Engineer: The target is a MerR family transcriptional regulator from Alphaproteobacteria: MADDNKTYTEEEILAELRLVTRSQLSIWIREGMVRPQMQAGQPLFDEMDRTRIELISTLCHDFEVNDDALCVFLNYLDQVHTLRRDMTRLMRAIDQQPGAIRQAILDHWENS

The starting nanobody, numbered sequentially along its chain, is: EVQLVESGGGLVQAGGSLRLSCVASGILFLSLFMAWYRQPPGNERDWVATILDGITKYADSVKGRFTVSRDNAKNTLYLQMNSLEPEDTATYYCWDVYDSIWGQGTLVTVSS

The two are predicted to dock like this:
């Protein structure tokens, strides 16, 4: 089981994700791209936050997406990911139906 | 519960070629945002290549020798490795960047 309850201080994030600077992380938090919990006036990051920061860093480092475009690009990336995951879940639900029901759904799909 | 499984590793002589595969299960669509990393024995993981949709970026050490491709019908990401050098010896991992899912790795050994 991953450490779903594990939390990271800002210093731990910067130490683990060495391509991330403190100023970048501050901007990402300010712009709402990362939303950590606040404890004693300091950000506290969970595993989802760490994963998000790593995603943003990968975009910046690997594809040189500048700060101005970063939030917009992330919003679209999130939308695409959500749509693809929702479609996967829908197709699995359809596959679990009796064959006649599944075929009726597919027939209507083709006539749309 | 997306799972990634790498394969295609093995022993090869310097100058040779290998093609690694990374098969994704649990999703209808292979993630748009994927990467290859490698971990040489006794060292940290090194970035090899990242693909976002149809755009691929490579580490300088592998440019011109390695090629990433994808087959969406098979939910498979490939790493074609040509002109292999002993320094390419490592365990190779595929990574779903968006969801932060790693495969278990496949060992590539390049002998002199």
């Amino acid at each position: 089981m991953a450490d779903d309850n594990k939390t990271y201080t800002e210093e731990e994030i910067l130490a683990e994700l060495r391509l991330v600077t403190r100023s970048q992380l501050s901007i990402w938090i300010r712009e709402g791209m990362v939303r950590p919990q606040m404890q004693a006036g300091q950000p506290l990051f969970d595993e989802m936050d760490r994963t998000r920061i790593e995603l943003i860093s990968t975009l910046c480092h690997d594809f040189e997406v500048n700060d101005d475009a970063l939030c917009v690009f992330l919003n679209y990336l999130d939308q695409v990911h959500t749509l693809r995951r929702d479609m996967t879940r829908l197709m699995r639900a359809i596959d679990q139906q009796p064959g006649a029901i599944r075929q009726a759904i597919l027939d209507h799909w083709e006539n749309s | 519960e997306v799972q990634l499984v790498e394969s295609g590793g093995g022993l090869v002589q310097a100058g040779g070629s290998l093609r690694l595969s990374c098969v994704a299960s649990g999703i209808l669509f292979l993630s748009l945002f994927m990467a290859w990393y490698r971990q040489p024995p006794g060292n940290e993981r090194d970035w090899v290549a990242t693909i976002l949709d149809g755009i691929t970026k490579y580490a300088d050490s592998v440019k011109g020798r390695f090629t990433v491709s994808r087959d969406n019908a098979k939910n498979t990401l490939y790493l074609q490795m040509n002109s292999l050098e002993p320094e390419d010896t490592a365990t190779y991992y595929c990574w779903d960047v968006y969801d932060s899912i790693w495969g278990q790795g496949t060992l590539v050994t390049v002998s002199s």

Analyst: All structures and binding effects here are computed, not measured.

Engineer: What happens with tryptophan in place of the nanobody's Ile27, valine in place of Tyr98 and phenylalanine in place of Asp99?

Analyst: The variant is predicted to diminish binding sharply, and no reliable complex emerges. In the parent sequence, Tyr98 in CDR3 lies against target Leu55, Leu77 and His81 and hydrogen-bonds to Asp78, while Asp99 bonds to His81. Neither replacement side chain can make those bonds. Ile27 has little contact to lose.

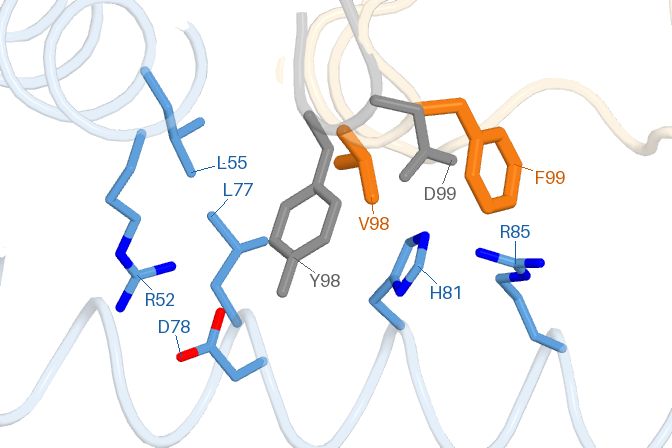
Val98 and Phe99 overlaid near target Asp78 and His81, with old side chains gray, new ones orange and the target blue. Dashes in these pictures mark polar contacts in a single prediction; the description keeps to bonds found in a majority of the models.

Engineer: And phenylalanine in place of both Leu28 and Leu52, with valine in place of Tyr98?

Analyst: This is expected to hurt badly, leaving the docking uncertain. Leu28 normally meets target Thr88, and Leu52 meets target Phe63 and Phe73. Val98 recurs, which makes it a suspect.

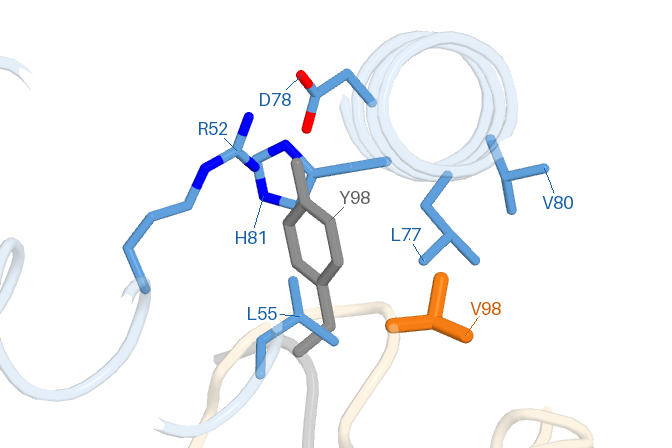
Valine in place of Tyr98, near target Leu55, Leu77 and Asp78.

Engineer: What about isoleucine in place of Gly26, valine in place of Phe33 and histidine in place of Trp95?

Analyst: Together they are predicted to boost binding, and this becomes the parent sequence. His95 hydrogen-bonds to target Glu54, where tryptophan only packed, so a polar partner may suit that acid. Elsewhere, Leu32 gains target Leu77 and Val80. However, Val33 makes much less contact than phenylalanine, and position 26 loses its backbone bond to target Arg92.

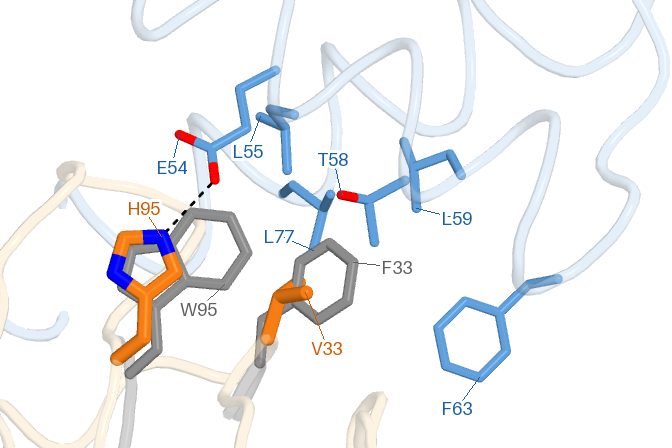
Val33 and His95 with target Glu54, Leu55 and Thr58.

Engineer: Phenylalanine in place of Leu28, alone?

Analyst: Predicted binding is essentially unchanged, so Leu28 stays. The ring keeps leucine's contact with target Met91 and adds Thr88, to no evident benefit.

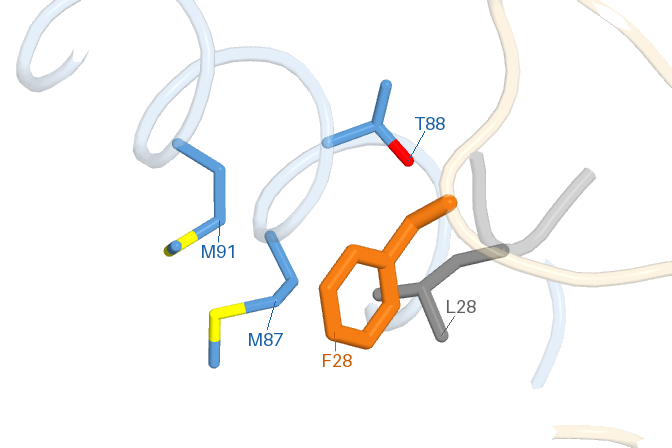
Phenylalanine in place of Leu28, near target Thr88 and Met91.

Engineer: Aspartate in place of Leu32, serine in place of Leu52, phenylalanine in place of Ile55 and tyrosine in place of Ser100?

Analyst: That set is expected to hurt greatly, with no dependable binding geometry. Leu32 covers target Leu77 and Val80, and Leu52 meets the target's phenylalanines, so polar replacements plausibly forfeit hydrophobic packing. The other mutations add bulk near target Phe63 and Thr51.

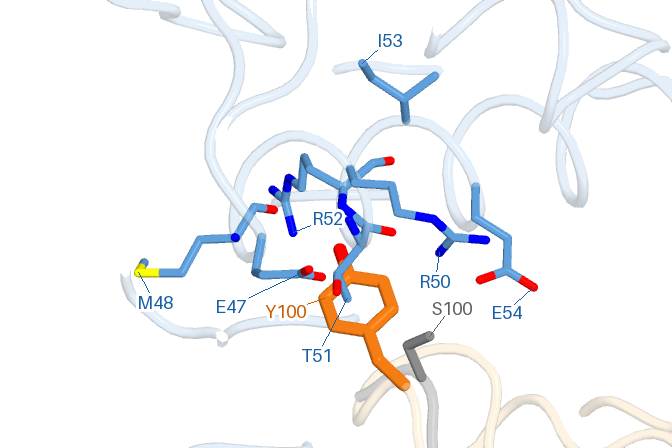
Tyrosine in place of Ser100, overlaid near target Arg50 and Thr51.

Engineer: How about leucine in place of Ile26, tyrosine in place of Leu52 and arginine in place of Tyr98?

Analyst: The variant is predicted to diminish binding steeply, and its placement is unresolved. Arginine might pair with target Asp78, but may be a poor substitute for a ring against Leu55 and Leu77. Tyr52 also brings a hydroxyl to a nonpolar patch.

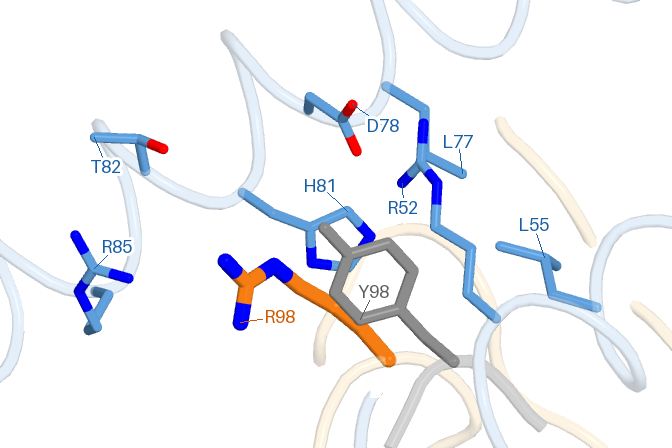
Arginine in place of Tyr98, near target Leu77 and Asp78.

Engineer: Just glutamine in place of Lys57?

Analyst: It is expected to hurt. Both side chains, in CDR2, rest against target Asp62 and Phe63, so the contacts don't explain it. Lysine's positive charge may be useful beside the aspartate.

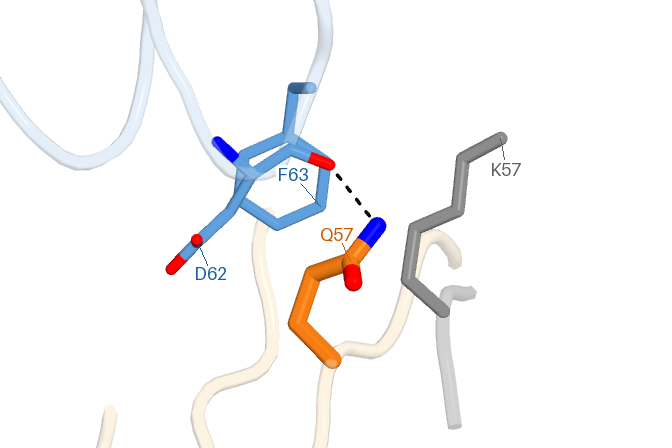
Glutamine in place of Lys57, beside target Asp62 and Phe63.

Engineer: Take glycine in place of Ile26, tyrosine in place of Val33, methionine in place of Ile55 and isoleucine in place of Val97.

Analyst: These are predicted to diminish binding. Tyr33 adds hydrogen bonds to target Asp62 and the backbone of Thr58 and Leu59, Gly26 regains target Arg92, and Met55 keeps target Phe63. But Ile97 makes only glancing contact, and His95 loses its bond to target Glu54. The larger residue at 33 may shift CDR3.

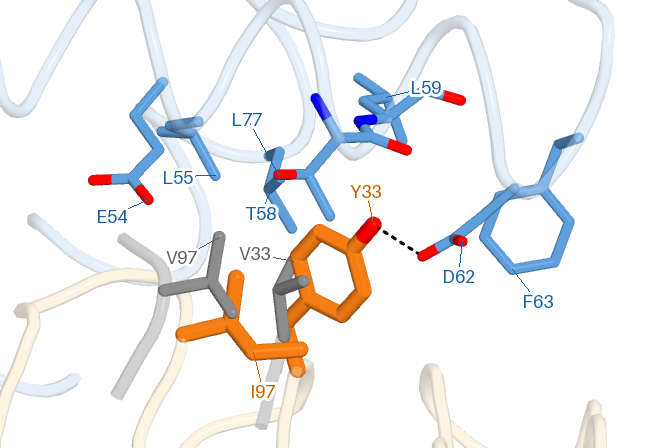
Tyr33 and Ile97 with target Leu55, Thr58 and Asp62.

Engineer: What does histidine in place of Lys57 do?

Analyst: This mutation is also expected to hurt. Histidine keeps target Asp62 but loses Phe63. Like glutamine, it is shorter than lysine and mostly uncharged, suggesting that reach, charge or both matter.

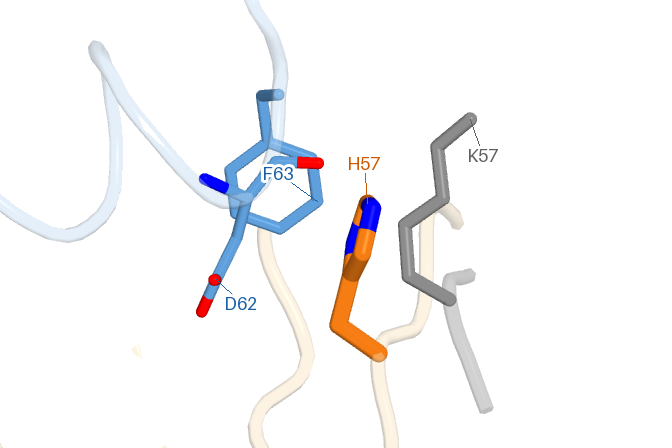
Histidine in place of Lys57, near target Asp62 and Phe63.

Engineer: Aspartate in place of Leu30, leucine in place of Lys57 and serine in place of Tyr98?

Analyst: They are predicted to diminish binding severely, and no trustworthy complex forms. Leu30 bonds to target Arg84 through its backbone, which aspartate could in principle preserve. Losing lysine's charge and tyrosine's ring seems the likelier cost.

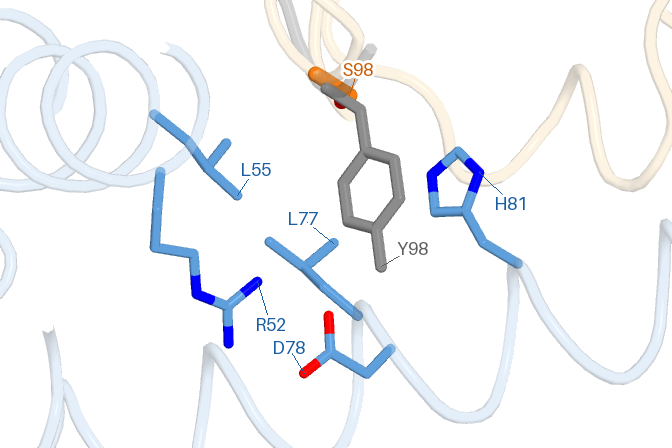
Serine in place of Tyr98, overlaid near target Leu55 and Asp78.

Engineer: Suppose we have glycine in place of Ile26, glutamate in place of Leu28, phenylalanine in place of Val33 and tryptophan in place of His95.

Analyst: Expect that to hurt. It amounts to the starting sequence with Glu28, which has no stable partner where leucine met target Met91. Gly26 and Phe33 recover contacts, but the hydrogen bond to target Glu54 goes, as does Leu32's contact with target Val80.

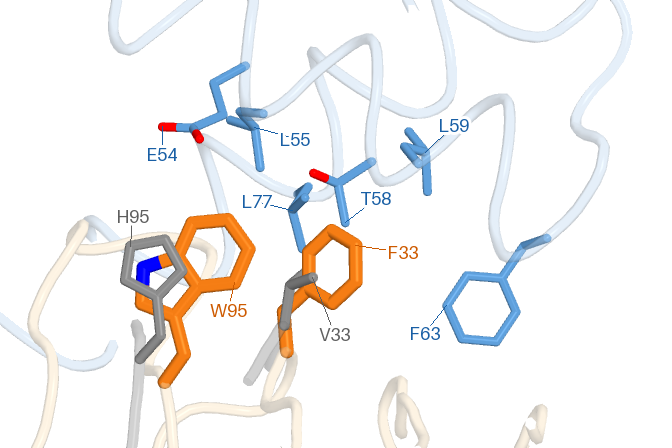
Phe33 and Trp95 with target Glu54, Leu55 and Phe63.

Engineer: Then threonine in place of Leu28, tryptophan in place of Val33, tyrosine in place of Leu52 and histidine in place of Val97?

Analyst: The combination is predicted to diminish binding drastically, without a credible docked structure. Three side chains grow along the target surface running from Glu54 and Leu55 to Phe63, so crowding is possible.

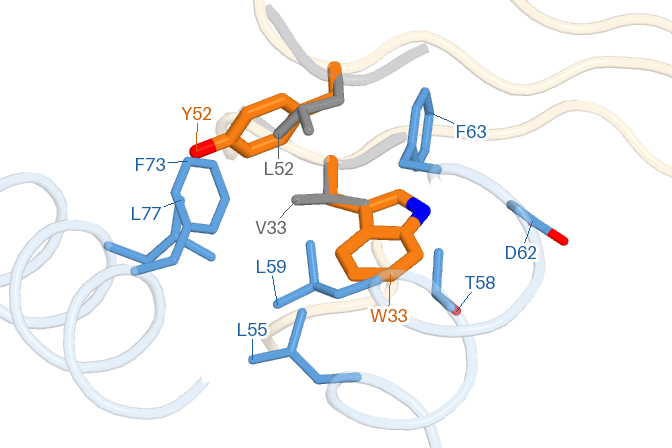
Tyr52 and Trp33 overlaid near target Leu59, Phe63 and Phe73.

Engineer: And arginine in place of His95, valine in place of Tyr98 and aspartate in place of Ser100?

Analyst: This variant is expected to hurt a great deal. Arg95 forms a salt bridge with target Glu54, and Asp100 with target Arg50, but each also approaches a like charge, target Arg50 and Glu47 respectively. Val98 retains target Leu55 and Leu77 while losing Asp78 and His81. The salt bridges apparently cannot compensate.

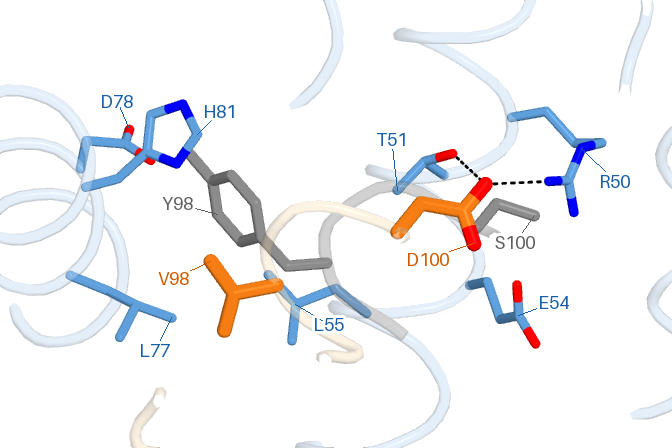
Val98 and Asp100 with target Arg50, Leu55 and Asp78.

Engineer: What about only valine in place of Leu28?

Analyst: Valine is predicted to boost binding and enters the parent sequence. It loses target Met91 and has no steady partner, while framework Trp47 gains target Arg18. The contacts give no clear reason for the gain.

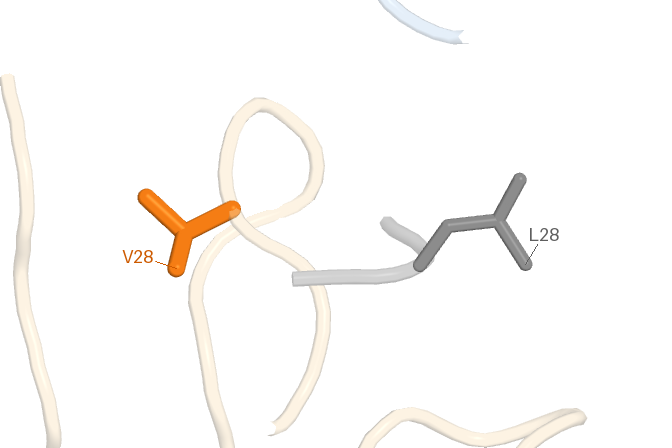
Valine in place of Leu28, with the old binder overlaid on the new pose.

Engineer: Isoleucine in place of Leu32, phenylalanine in place of Tyr98, glutamate in place of Asp99 and asparagine in place of Ser100?

Analyst: They are expected to hurt substantially. Ile32 keeps target Leu77. Phe98 preserves the ring's packing but lacks the hydroxyl that bonds to target Asp78. Glu99 trades a salt bridge with target Arg85 for a bond to His81, and Asn100 bonds to target Thr51, but His95 and Val97 lose target Glu54. The hydroxyl may matter, though it isn't tested alone.

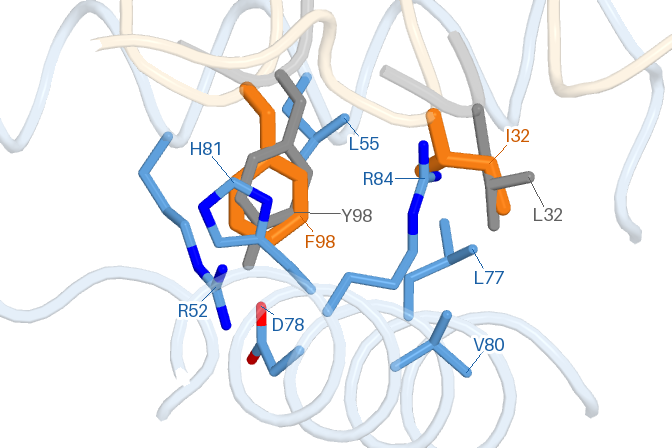
Phe98 and Ile32 with target Leu77, Asp78 and His81.

Engineer: How about proline in place of Ser31, isoleucine in place of both Leu32 and Val97, and glycine in place of Ser100?

Analyst: This set is predicted to boost binding and becomes the parent sequence. Ile32 extends from target Leu77 to Val80 and Arg84, and Ile97 adds target Thr58. Pro31 gives up a bond to target His81, Asp99 gains one, and Gly100 only grazes target Thr51. Closer packing may be responsible, but both isoleucines also appear in poorer variants, so context seems to matter.

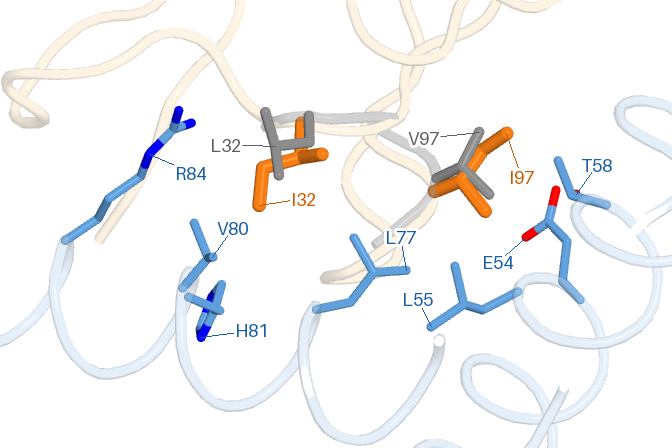
Ile97 and Ile32 with target Thr58, Leu77 and Val80.

Engineer: Aspartate in place of Leu30, phenylalanine in place of Leu52, valine in place of Ile97 and lysine in place of Tyr98?

Analyst: The variant is predicted to diminish binding heavily. Lys98 forms a salt bridge with target Asp78, but loses Leu77 and nears the target's positive Arg52. Asp30 loses the backbone bond to target Arg84, and Val97 loses target Thr58. Phe52's added contacts with target Leu59 and Leu77 apparently cannot offset this.

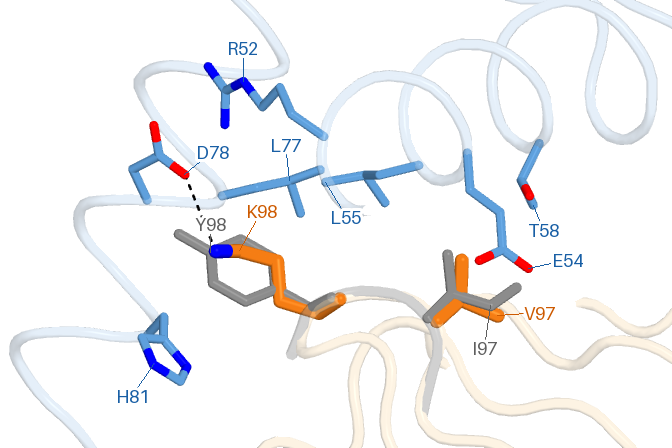
Lys98 and Val97 with target Arg52, Thr58 and Asp78.

Engineer: And valine in place of Ile51, leucine in place of both Lys57 and Asp99, and threonine in place of Gly100?

Analyst: These are expected to hurt severely, leaving no convincing pose. Positions 51 and 100 hardly touch the target, so suspicion falls on the leucines, which remove a charge beside target Asp62 and a hydrogen bond to target His81.

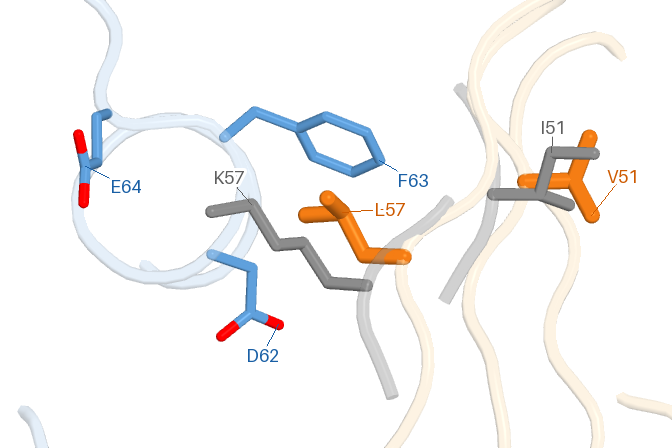
Leu57 and Val51 near target Asp62 and Phe63.

Engineer: Which design comes out best overall?

Analyst: The one with Ile26, Val28, Pro31, Ile32, Val33, His95, Ile97 and Gly100. It has a confidently modelled interface and is predicted to bind far better than the start: EVQLVESGGGLVQAGGSLRLSCVASIIVFLPIVMAWYRQPPGNERDWVATILDGITKYADSVKGRFTVSRDNAKNTLYLQMNSLEPEDTATYYCHDIYDGIWGQGTLVTVSS

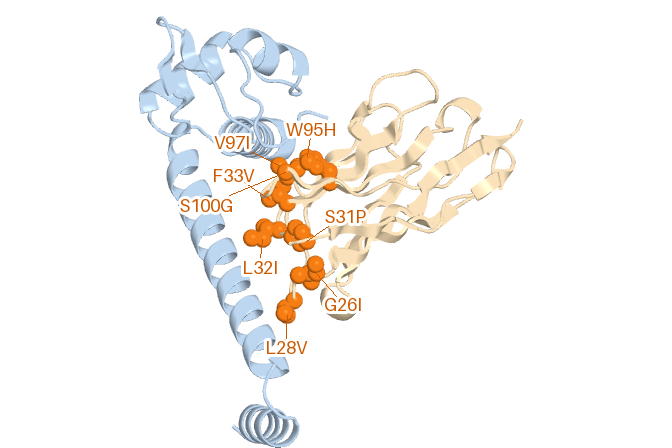
The final complex, target pale blue and binder pale orange, with side chains that differ from the start as orange spheres.

Engineer: What does this target want from a binder?

Analyst: The predictions favor hydrophobic packing on its helices, supported by a few polar contacts. Tyr98 offers a ring for target Leu55, Leu77 and His81 and a hydroxyl for Asp78. Every variant replacing it fares far worse, though all carry other mutations. Lys57 suits target Asp62 and Phe63, His95 bonds to target Glu54, and Asp99 to target His81.

Medium-sized aliphatic residues supply much of the rest: Ile32 on target Leu77 and Val80, Leu52 on target Phe63 and Phe73, and Ile97 on target Leu55 and Thr58. Phe29 and the Leu30 backbone hold target Arg84. Valine is favored at 28 and, in combination, at 33.

The predictions argue against replacing Tyr98 or Lys57 and, more tentatively, against large rings at 33 and 52 or new charges on hydrophobic patches or near like charges. Extra contacts alone do not ensure better predicted binding.